Nanobody mutations at an interface with toxin CcdB

CcdB is a bacterial toxin that poisons DNA gyrase. The site considered here combines loops with short stretches of helix and strand, offering charged side chains, nonpolar patches and exposed backbone.

Target sequence: MRQFDVHRNLGTTRAGYPYLIVLQSSLFRESDRRVVIPLARTARRSPGNGQLHPVFEIEGQSCSLMTLDLLTVPTDRLGPLVTNLAAESDAIIAAVDWMMNRGFG

Starting nanobody (VHH) sequence: EVKLVESGGGLVQPGGSLRLSCAASGSTFSLKAAGWYRQTPGKQRDLVADIIDPDDANYGDSVKGRFTISRDNTKNTVYLQMNSLKPEDTAVYYCYGIGPDGPEYWGQGTQVTVSS

Structure prediction before any mutation:
């Protein structure tokens, strides 16, 4: 398990959220849980705020990071590894920071 | 060592049917989830179907209504019934499974060719 690994979603929501991206550091790999954000096909979910919901291409499809749907899942609900988005980590971390930022004026 | 072994591929005419099987051998556990991908040379792989419980299967848009995934946990085997086959279904079909605690297992692939 590496941070920003993208797996197929093998949970009950997988029809609407085909992928899960791992936010959890490999320092916590011994846990039987994974902190993830689901990815939805952009055509099925409106992207809304691009900073909060950045878009990535995964298996040839545009997918939105559904940051407000952050959750934990058991490790056996992560399907096959698809890709790793560490190269996009700035956008992903910024989306999470935006969701959790306490810097409102 | 856990091995996934695929069978049932071959040549079939358009409109025909095939049944693919994927058996998990060497396993002392049941798979937690299983599924099928397919790949055509030069293209990205496609999810065909996955199954987590007998009543919880998911299908790719291009195969929904024509393909049915099922599993037999007593034989640790996953099946893909493929009906109304089209030339676009021609691909190498790969079985995968997810074990307890998340390890993924893959089959070797079986060729399906749909041609008149």
């Amino acid at each position: 398990m590496r941070q920003f690994d993208v797996h197929r979603n093998l949970g009950t929501t997988r029809a609407g959220y085909p992928y899960l991206i791992v936010l959890q550091s490999s320092l916590f790999r011994e846990s039987d849980r994974r902190v993830v954000i689901p990815l939805a096909r952009t055509a099925r979910r409106s992207p809304g705020n691009g900073q909060l919901h950045p878009v990535f291409e995964i298996e040839g499809q545009s997918c939105s990071l559904m940051t407000l749907d952050l959750l934990t899942v058991p490790t056996d609900r992560l399907g096959p590894l698809v890709t790793n988005l560490a190269a996009e980590s700035d956008a992903i971390i910024a989306a999470v920071d935006w969701m959790m930022n306490r810097g409102f004026g | 060592e856990v091995k996934l072994v695929e069978s049932g591929g071959g040549l079939v005419q358009p409109g025909g049917s095939l049944r693919l099987s994927c058996a998990a051998s060497g396993s002392t556990f049941s798979l937690k989830a299983a599924g099928w991908y397919r790949q055509t040379p030069g293209k990205q792989r496609d999810l065909v179907a996955d199954i987590i419980d007998p009543d919880d299967a998911n299908y790719g848009d291009s195969v929904k209504g024509r393909f049915t995934i099922s599993r037999d946990n007593t034989k640790n085997t996953v099946y893909l019934q493929m009906n109304s086959l089209k030339p676009e279904d021609t691909a190498v079909y790969y079985c995968y499974g997810i074990g307890p605690d998340g390890p993924e297992y893959w089959g070797q692939g079986t060729q399906v060719t749909v041609s008149s």

All structures here are computer models, and the effects on binding are predicted from them rather than measured. Numbering runs sequentially along each chain, without an antibody scheme. Every mutation is in the binder, and each trial is compared with the parent sequence, the best design so far.

1. What happens to binding of CcdB when the binder carries p.Ala33Leu + p.Asp50Thr? Prediction: Binding probably deteriorates sharply. In the parent sequence, Ala33 in CDR1 and Asp50 in CDR2 rest against target Leu10, and Asp50 forms a salt bridge with target Arg14. Neutral threonine cannot keep that charge pairing, a plausible cost, though the variant cannot be placed reliably.

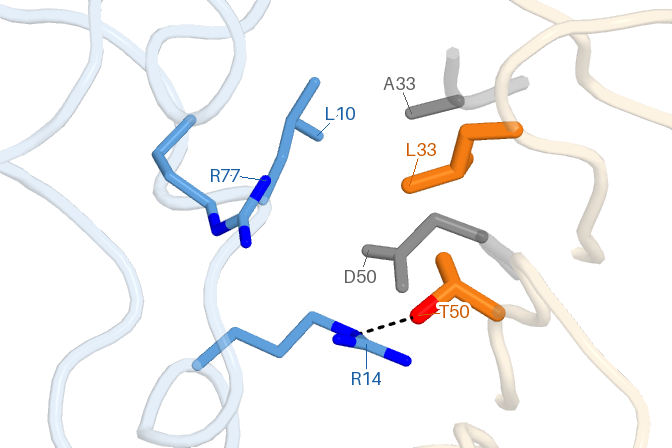
Mutations p.Asp50Thr + p.Ala33Leu near target Leu10, Arg14 and Arg77, with old side chains gray, new ones orange and target residues blue. Only one of the repeated predictions is pictured each time, with dashes for its possible hydrogen bonds; some don't hold up in repeat predictions, and the text doesn't count them.

2. Would p.Ala33Val + p.Gly102Leu tighten or loosen the grip on CcdB? Prediction: Loosen it. Binder Ala33 meets target Leu10, while Gly102 in CDR3 grazes target Thr75 and Asp76. These nonpolar replacements may fit poorly, but no dependable structure shows how.

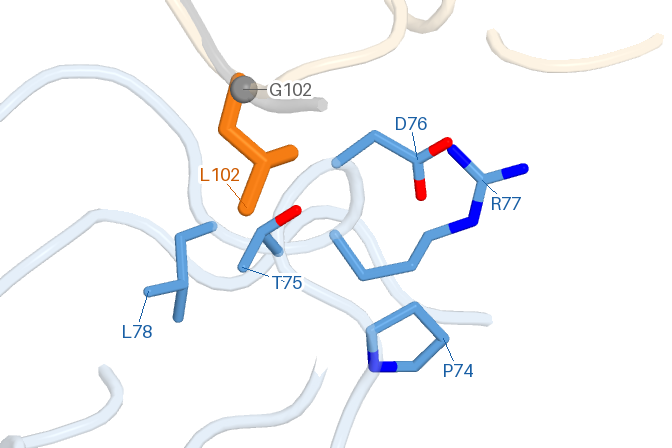
Mutation p.Gly102Leu overlaid on the parent pose, near target Thr75, Asp76 and Leu78.

3. How does p.Asp50Phe + p.Asn58Tyr + p.Tyr96Ile + p.Gly99Ser affect recognition of CcdB? Prediction: Recognition suffers greatly. Binder Asp50 and Asn58 originally lie against target Arg14, Tyr96 against target Pro80, and Gly99 near target Asp76. The new arrangement is uncertain, but aromatic rings may crowd the arginine while depriving it of an acidic partner.

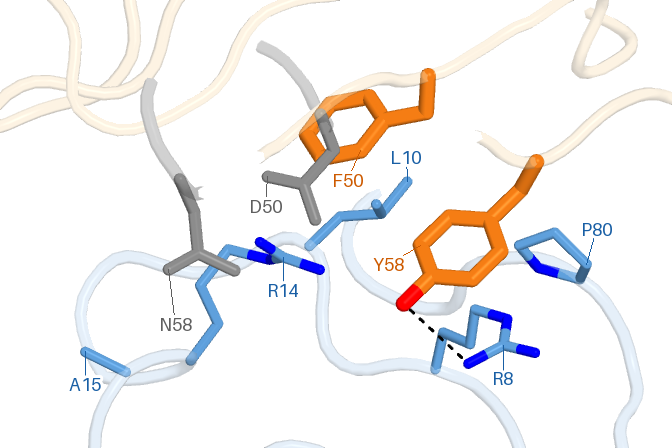
Mutations p.Asp50Phe + p.Asn58Tyr with target Leu10, Arg14 and Ala15.

4. Is binding worse or better with p.Phe29Ser + p.Leu31Phe + p.Ile52Val + p.Gly102Asn? Prediction: Neither; about unchanged. The binder shifts, and its Asn102 hydrogen-bonds to the backbone of target Leu78 and Gly79. The shorter Val52 keeps target Arg14 but gives up Leu10 and Thr12, while binder positions 29 and 31 make no lasting contact before or after. Gains and losses may cancel, and the parent sequence stays.

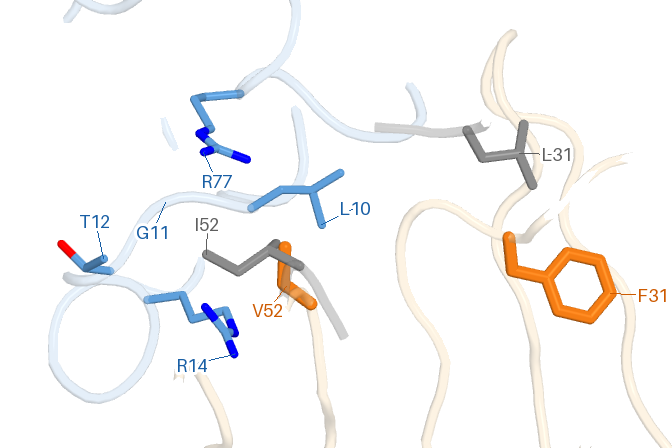
Mutations p.Ile52Val + p.Leu31Phe with target Leu10, Thr12 and Arg14.

5. What happens to binding with p.Asp56Glu + p.Asn58Val? Prediction: Binding probably deteriorates. Binder Asp56 holds target Arg14 through a salt bridge and a backbone hydrogen bond, with Asn58 alongside. Glutamate's extra length or valine's branching could disturb this fit, although the new contacts are unresolved.

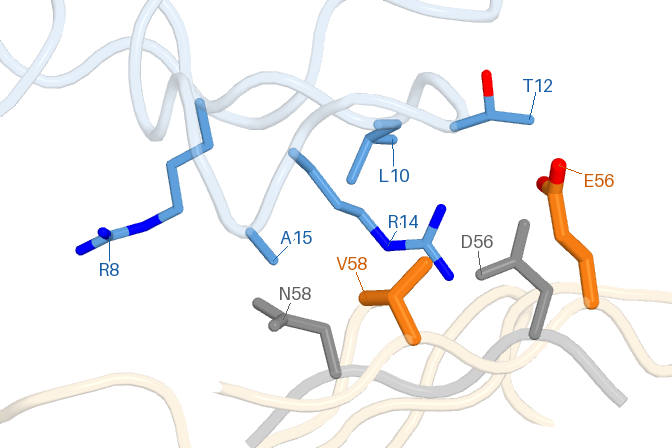
Mutations p.Asp56Glu + p.Asn58Val with target Thr12, Arg14 and Ala15.

6. Would p.Ala33Asp + p.Ile51Leu + p.Gly99Val + p.Gly102Asn tighten or loosen the grip? Prediction: Loosen it considerably. Of the replaced residues, only Ala33 sits firmly against CcdB, at Leu10. A charge beside that nonpolar side chain may be costly, but the model gives no trustworthy placement and no mutation can be singled out.

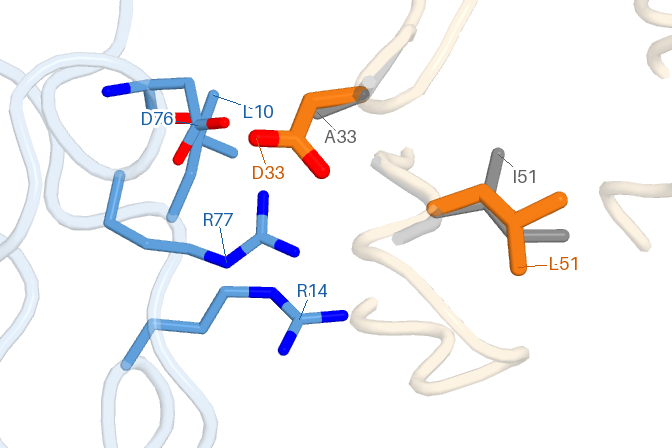
Mutations p.Ala33Asp + p.Ile51Leu overlaid on the parent pose, near target Leu10 and Arg14.

7. What does p.Asp50Arg + p.Asp56Asn + p.Ile98Asn + p.Asp101Glu do to recognition? Prediction: Recognition suffers badly. The acids paired with target Arg14 disappear, and binder Arg50 may repel it. Ile98, which lies against target Leu10, Asp76 and Gly79, turns polar, while Asp101, whose backbone bonds to target Thr75, lengthens. The resulting geometry is uncertain.

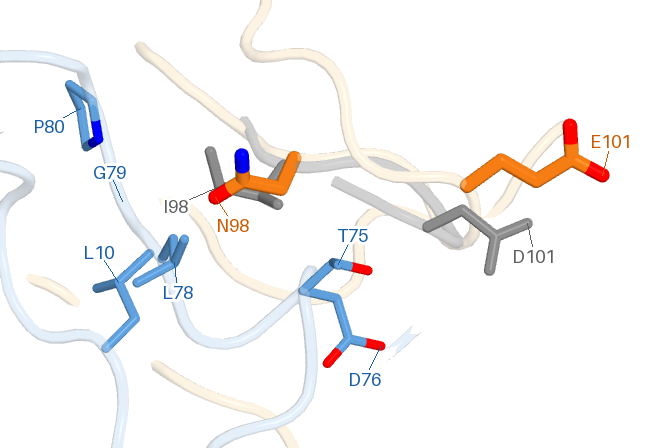
Mutations p.Ile98Asn + p.Asp101Glu overlaid on the parent pose, near target Leu10, Thr75 and Asp76.

8. Is binding worse or better with p.Ile52Val + p.Ala57Ile + p.Gly99Thr + p.Asp101Gly? Prediction: Much worse. Binder Val52 is tolerated in trial 4, so suspicion falls on added bulk at 57 and 99, which skim target Arg14 and Asp76 respectively, or on added flexibility at 101. No reliable pose is available to settle it.

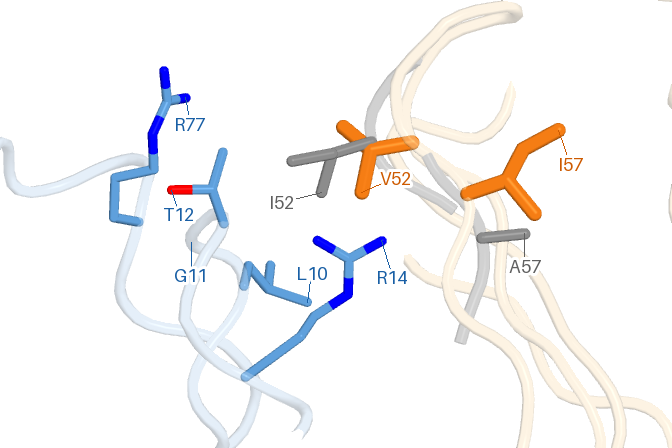
Mutations p.Ile52Val + p.Ala57Ile with target Leu10, Thr12 and Arg14.

9. What happens to binding with p.Ala33Leu + p.Gly102Asn? Prediction: Binding probably improves, and this becomes the parent sequence. Binder position 33 moves from target Leu10 to Arg14. Asn102 supplies an amide that glycine lacks, bonding to the backbone of target Leu78 and Gly79 and nestling against Gly79 and Pro80. The binder shifts, losing contacts such as its Tyr37 with target Arg8, while its Asp61 gains a salt bridge to target Arg44. The mutations may work together.

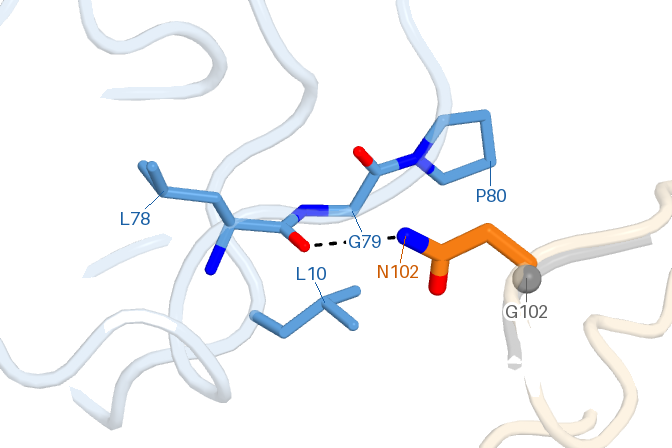
Mutation p.Gly102Asn near target Leu78, Gly79 and Pro80, with the earlier binder overlaid on the variant's pose.

10. Would p.Asn58Ser + p.Asn102Gly tighten or loosen the grip? Prediction: Loosen it. Binder Ser58 trades contact with target Ala15 for a hydrogen bond to Arg14. Gly102, however, loses the bonds to the target backbone and only brushes Pro80, which probably outweighs that gain.

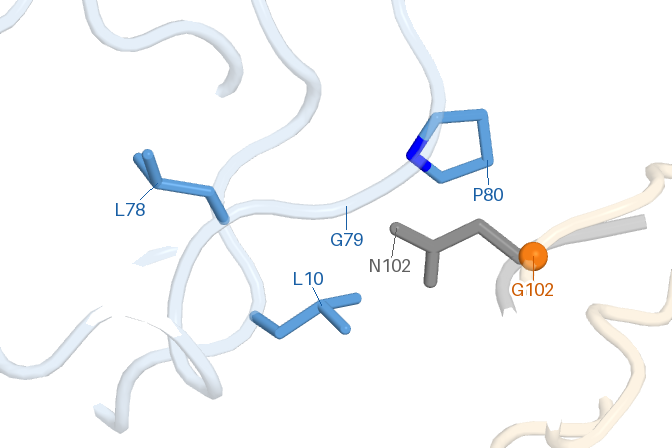
Mutation p.Asn102Gly with target Leu78, Gly79 and Pro80.

11. How does p.Ile52Val + p.Asn58Ala + p.Pro100Tyr + p.Pro103Thr affect recognition? Prediction: Recognition improves, and all these mutations carry forward. Binder position 58 moves from target Ala15 to Arg14, while Val52 eases away from that arginine. Positions 100 and 103 have no stable target contact before or after. Replacing their prolines might relax CDR3, but the contacts do not clearly explain the gain.

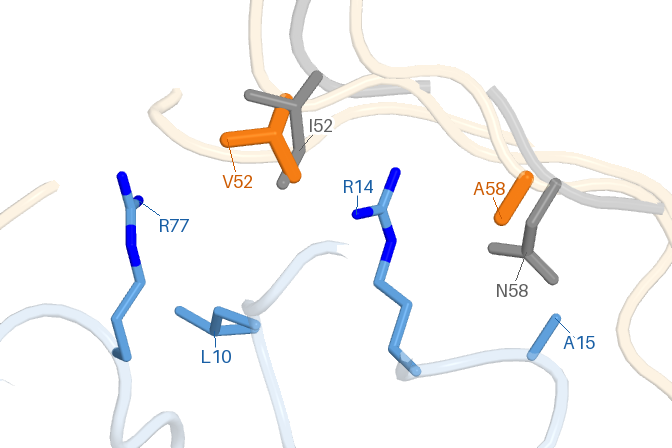
Mutations p.Asn58Ala + p.Ile52Val with target Leu10, Arg14 and Ala15.

12. Is binding worse or better with p.Lys32Asn + p.Asn102Thr? Prediction: Far worse. Binder Lys32 lies against target Leu10, and Asn102 bonds to target Leu78 and Gly79. The shorter replacements may not reach these partners, though the model cannot position the variant with confidence.

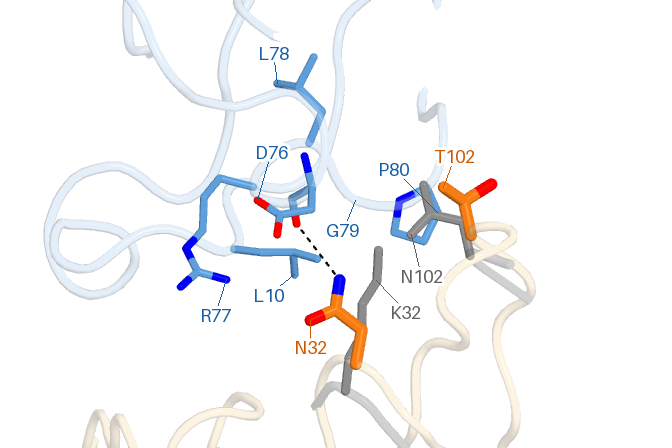
Mutations p.Asn102Thr + p.Lys32Asn with target Leu10, Leu78 and Gly79.

13. What happens to binding with p.Thr28Leu + p.Asn102Gln? Prediction: Binding probably stays level, and neither mutation is kept. Binder Gln102 preserves the amide and its bonds to the target backbone, suggesting that either length fits. Position 28 remains off the interface, and binder Lys32 gains a hydrogen bond to the backbone of target Asp76 without evident benefit.

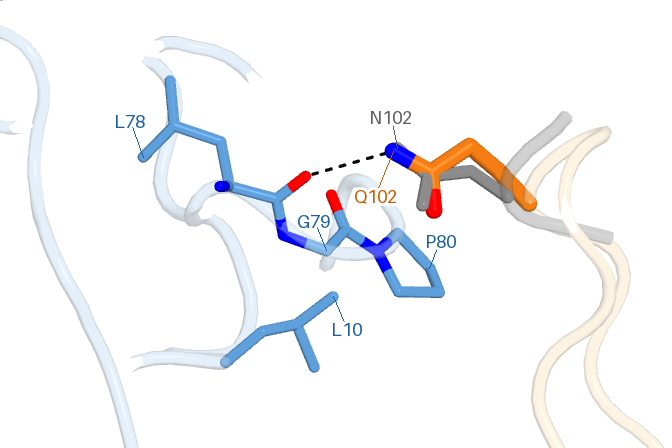
Mutation p.Asn102Gln with target Leu78, Gly79 and Pro80.

14. Would p.Asp50Pro + p.Ile98Met tighten or loosen the grip? Prediction: Loosen it greatly. Proline removes the salt bridge to target Arg14 and may distort the binder's backbone, while flexible methionine replaces the isoleucine resting on target Pro80. No credible pose emerges to separate these effects.

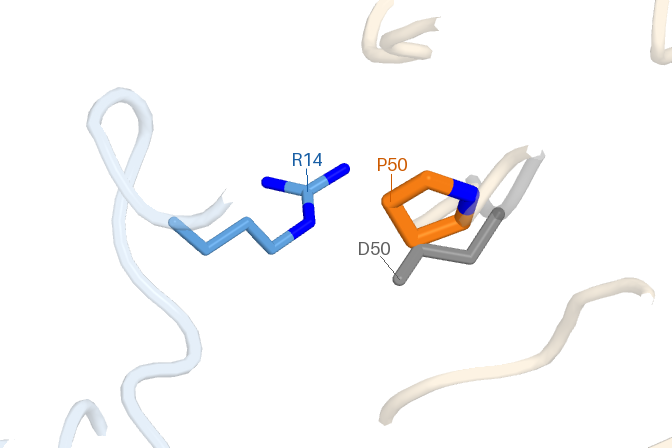
Mutation p.Asp50Pro overlaid on the parent pose, near target Arg14.

15. What does p.Ala57Glu + p.Asn102Gln do to recognition? Prediction: Recognition improves, giving a new parent sequence. Binder Gln102 keeps asparagine's contacts, and Glu57, like alanine, only grazes target Arg14. Elsewhere, binder Asp46 gains a salt bridge to target Arg41, Lys32 bonds to target Asp76, and Gln44 exchanges target Glu59 for Gln61. Given trial 13, extra negative charge near Arg14 may contribute, but Glu57 is not tested alone.

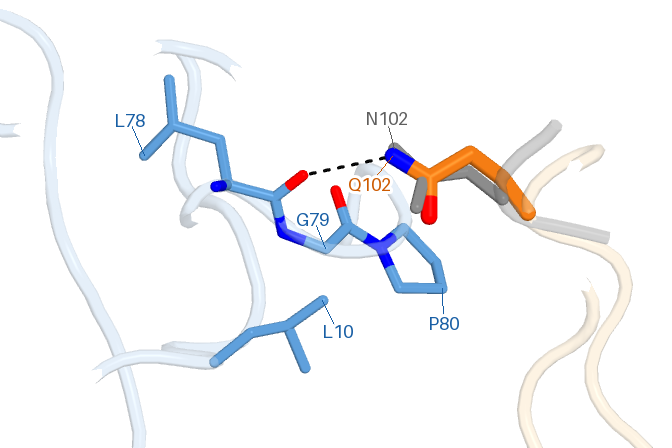
Mutation p.Asn102Gln with target Leu10, Leu78, Gly79 and Pro80.

16. Is binding worse or better with p.Leu33Ala + p.Val52Ile + p.Ala58Asn + p.Gln102Gly? Prediction: Much worse. These mutations restore starting residues. Binder Ile52 and Asn58 add contact with target Leu10 and Ala15 respectively, but Ala33 loses leucine's light contacts and Gly102 forfeits the bonds to the target backbone. As in trial 10, the missing amide is a likely contributor.

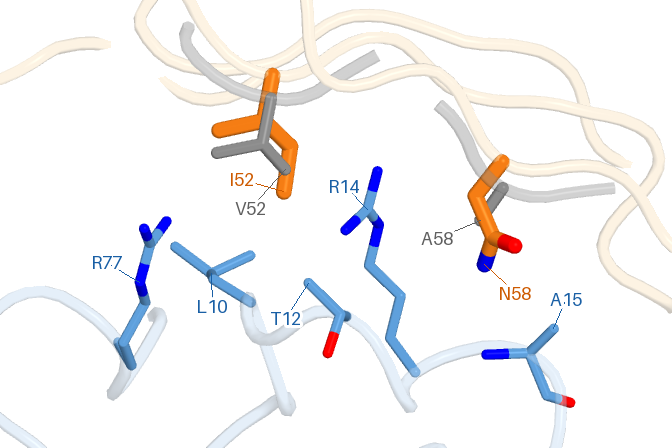
Mutations p.Val52Ile + p.Ala58Asn with target Leu10, Arg14 and Ala15.

The best design overall comes from trial 15 and is predicted to bind far better than the start. It carries p.Ala33Leu + p.Ile52Val + p.Ala57Glu + p.Asn58Ala + p.Pro100Tyr + p.Gly102Gln + p.Pro103Thr.

Final sequence: EVKLVESGGGLVQPGGSLRLSCAASGSTFSLKLAGWYRQTPGKQRDLVADIVDPDDEAYGDSVKGRFTISRDNTKNTVYLQMNSLKPEDTAVYYCYGIGYDQTEYWGQGTQVTVSS

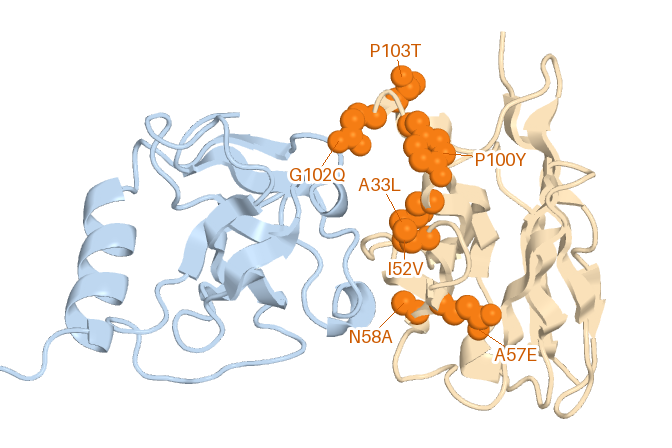
The final complex, with CcdB pale blue, the binder pale orange and side chains that differ from the start as orange spheres.

The predictions favor a binder that surrounds target Arg14 with acids, Asp50 and Asp56, and accept compact nonpolar neighbours at 52 and 58. They also favor asparagine or glutamine at binder position 102, where an amide can bond to the backbone of target Leu78 and Gly79. In support, binder Ile98 and Glu104 cover target Pro80, Tyr96 and Glu104 engage target Arg8, Lys32 spans target Leu10 and Asp76, and Asp46 pairs with target Arg41.

The predictions disfavor replacing binder Asp50 or Asp56, losing the amide at 102, placing an acid at 33, or enlarging Gly99. Each of these changes appears alongside others, so its individual cost remains an inference.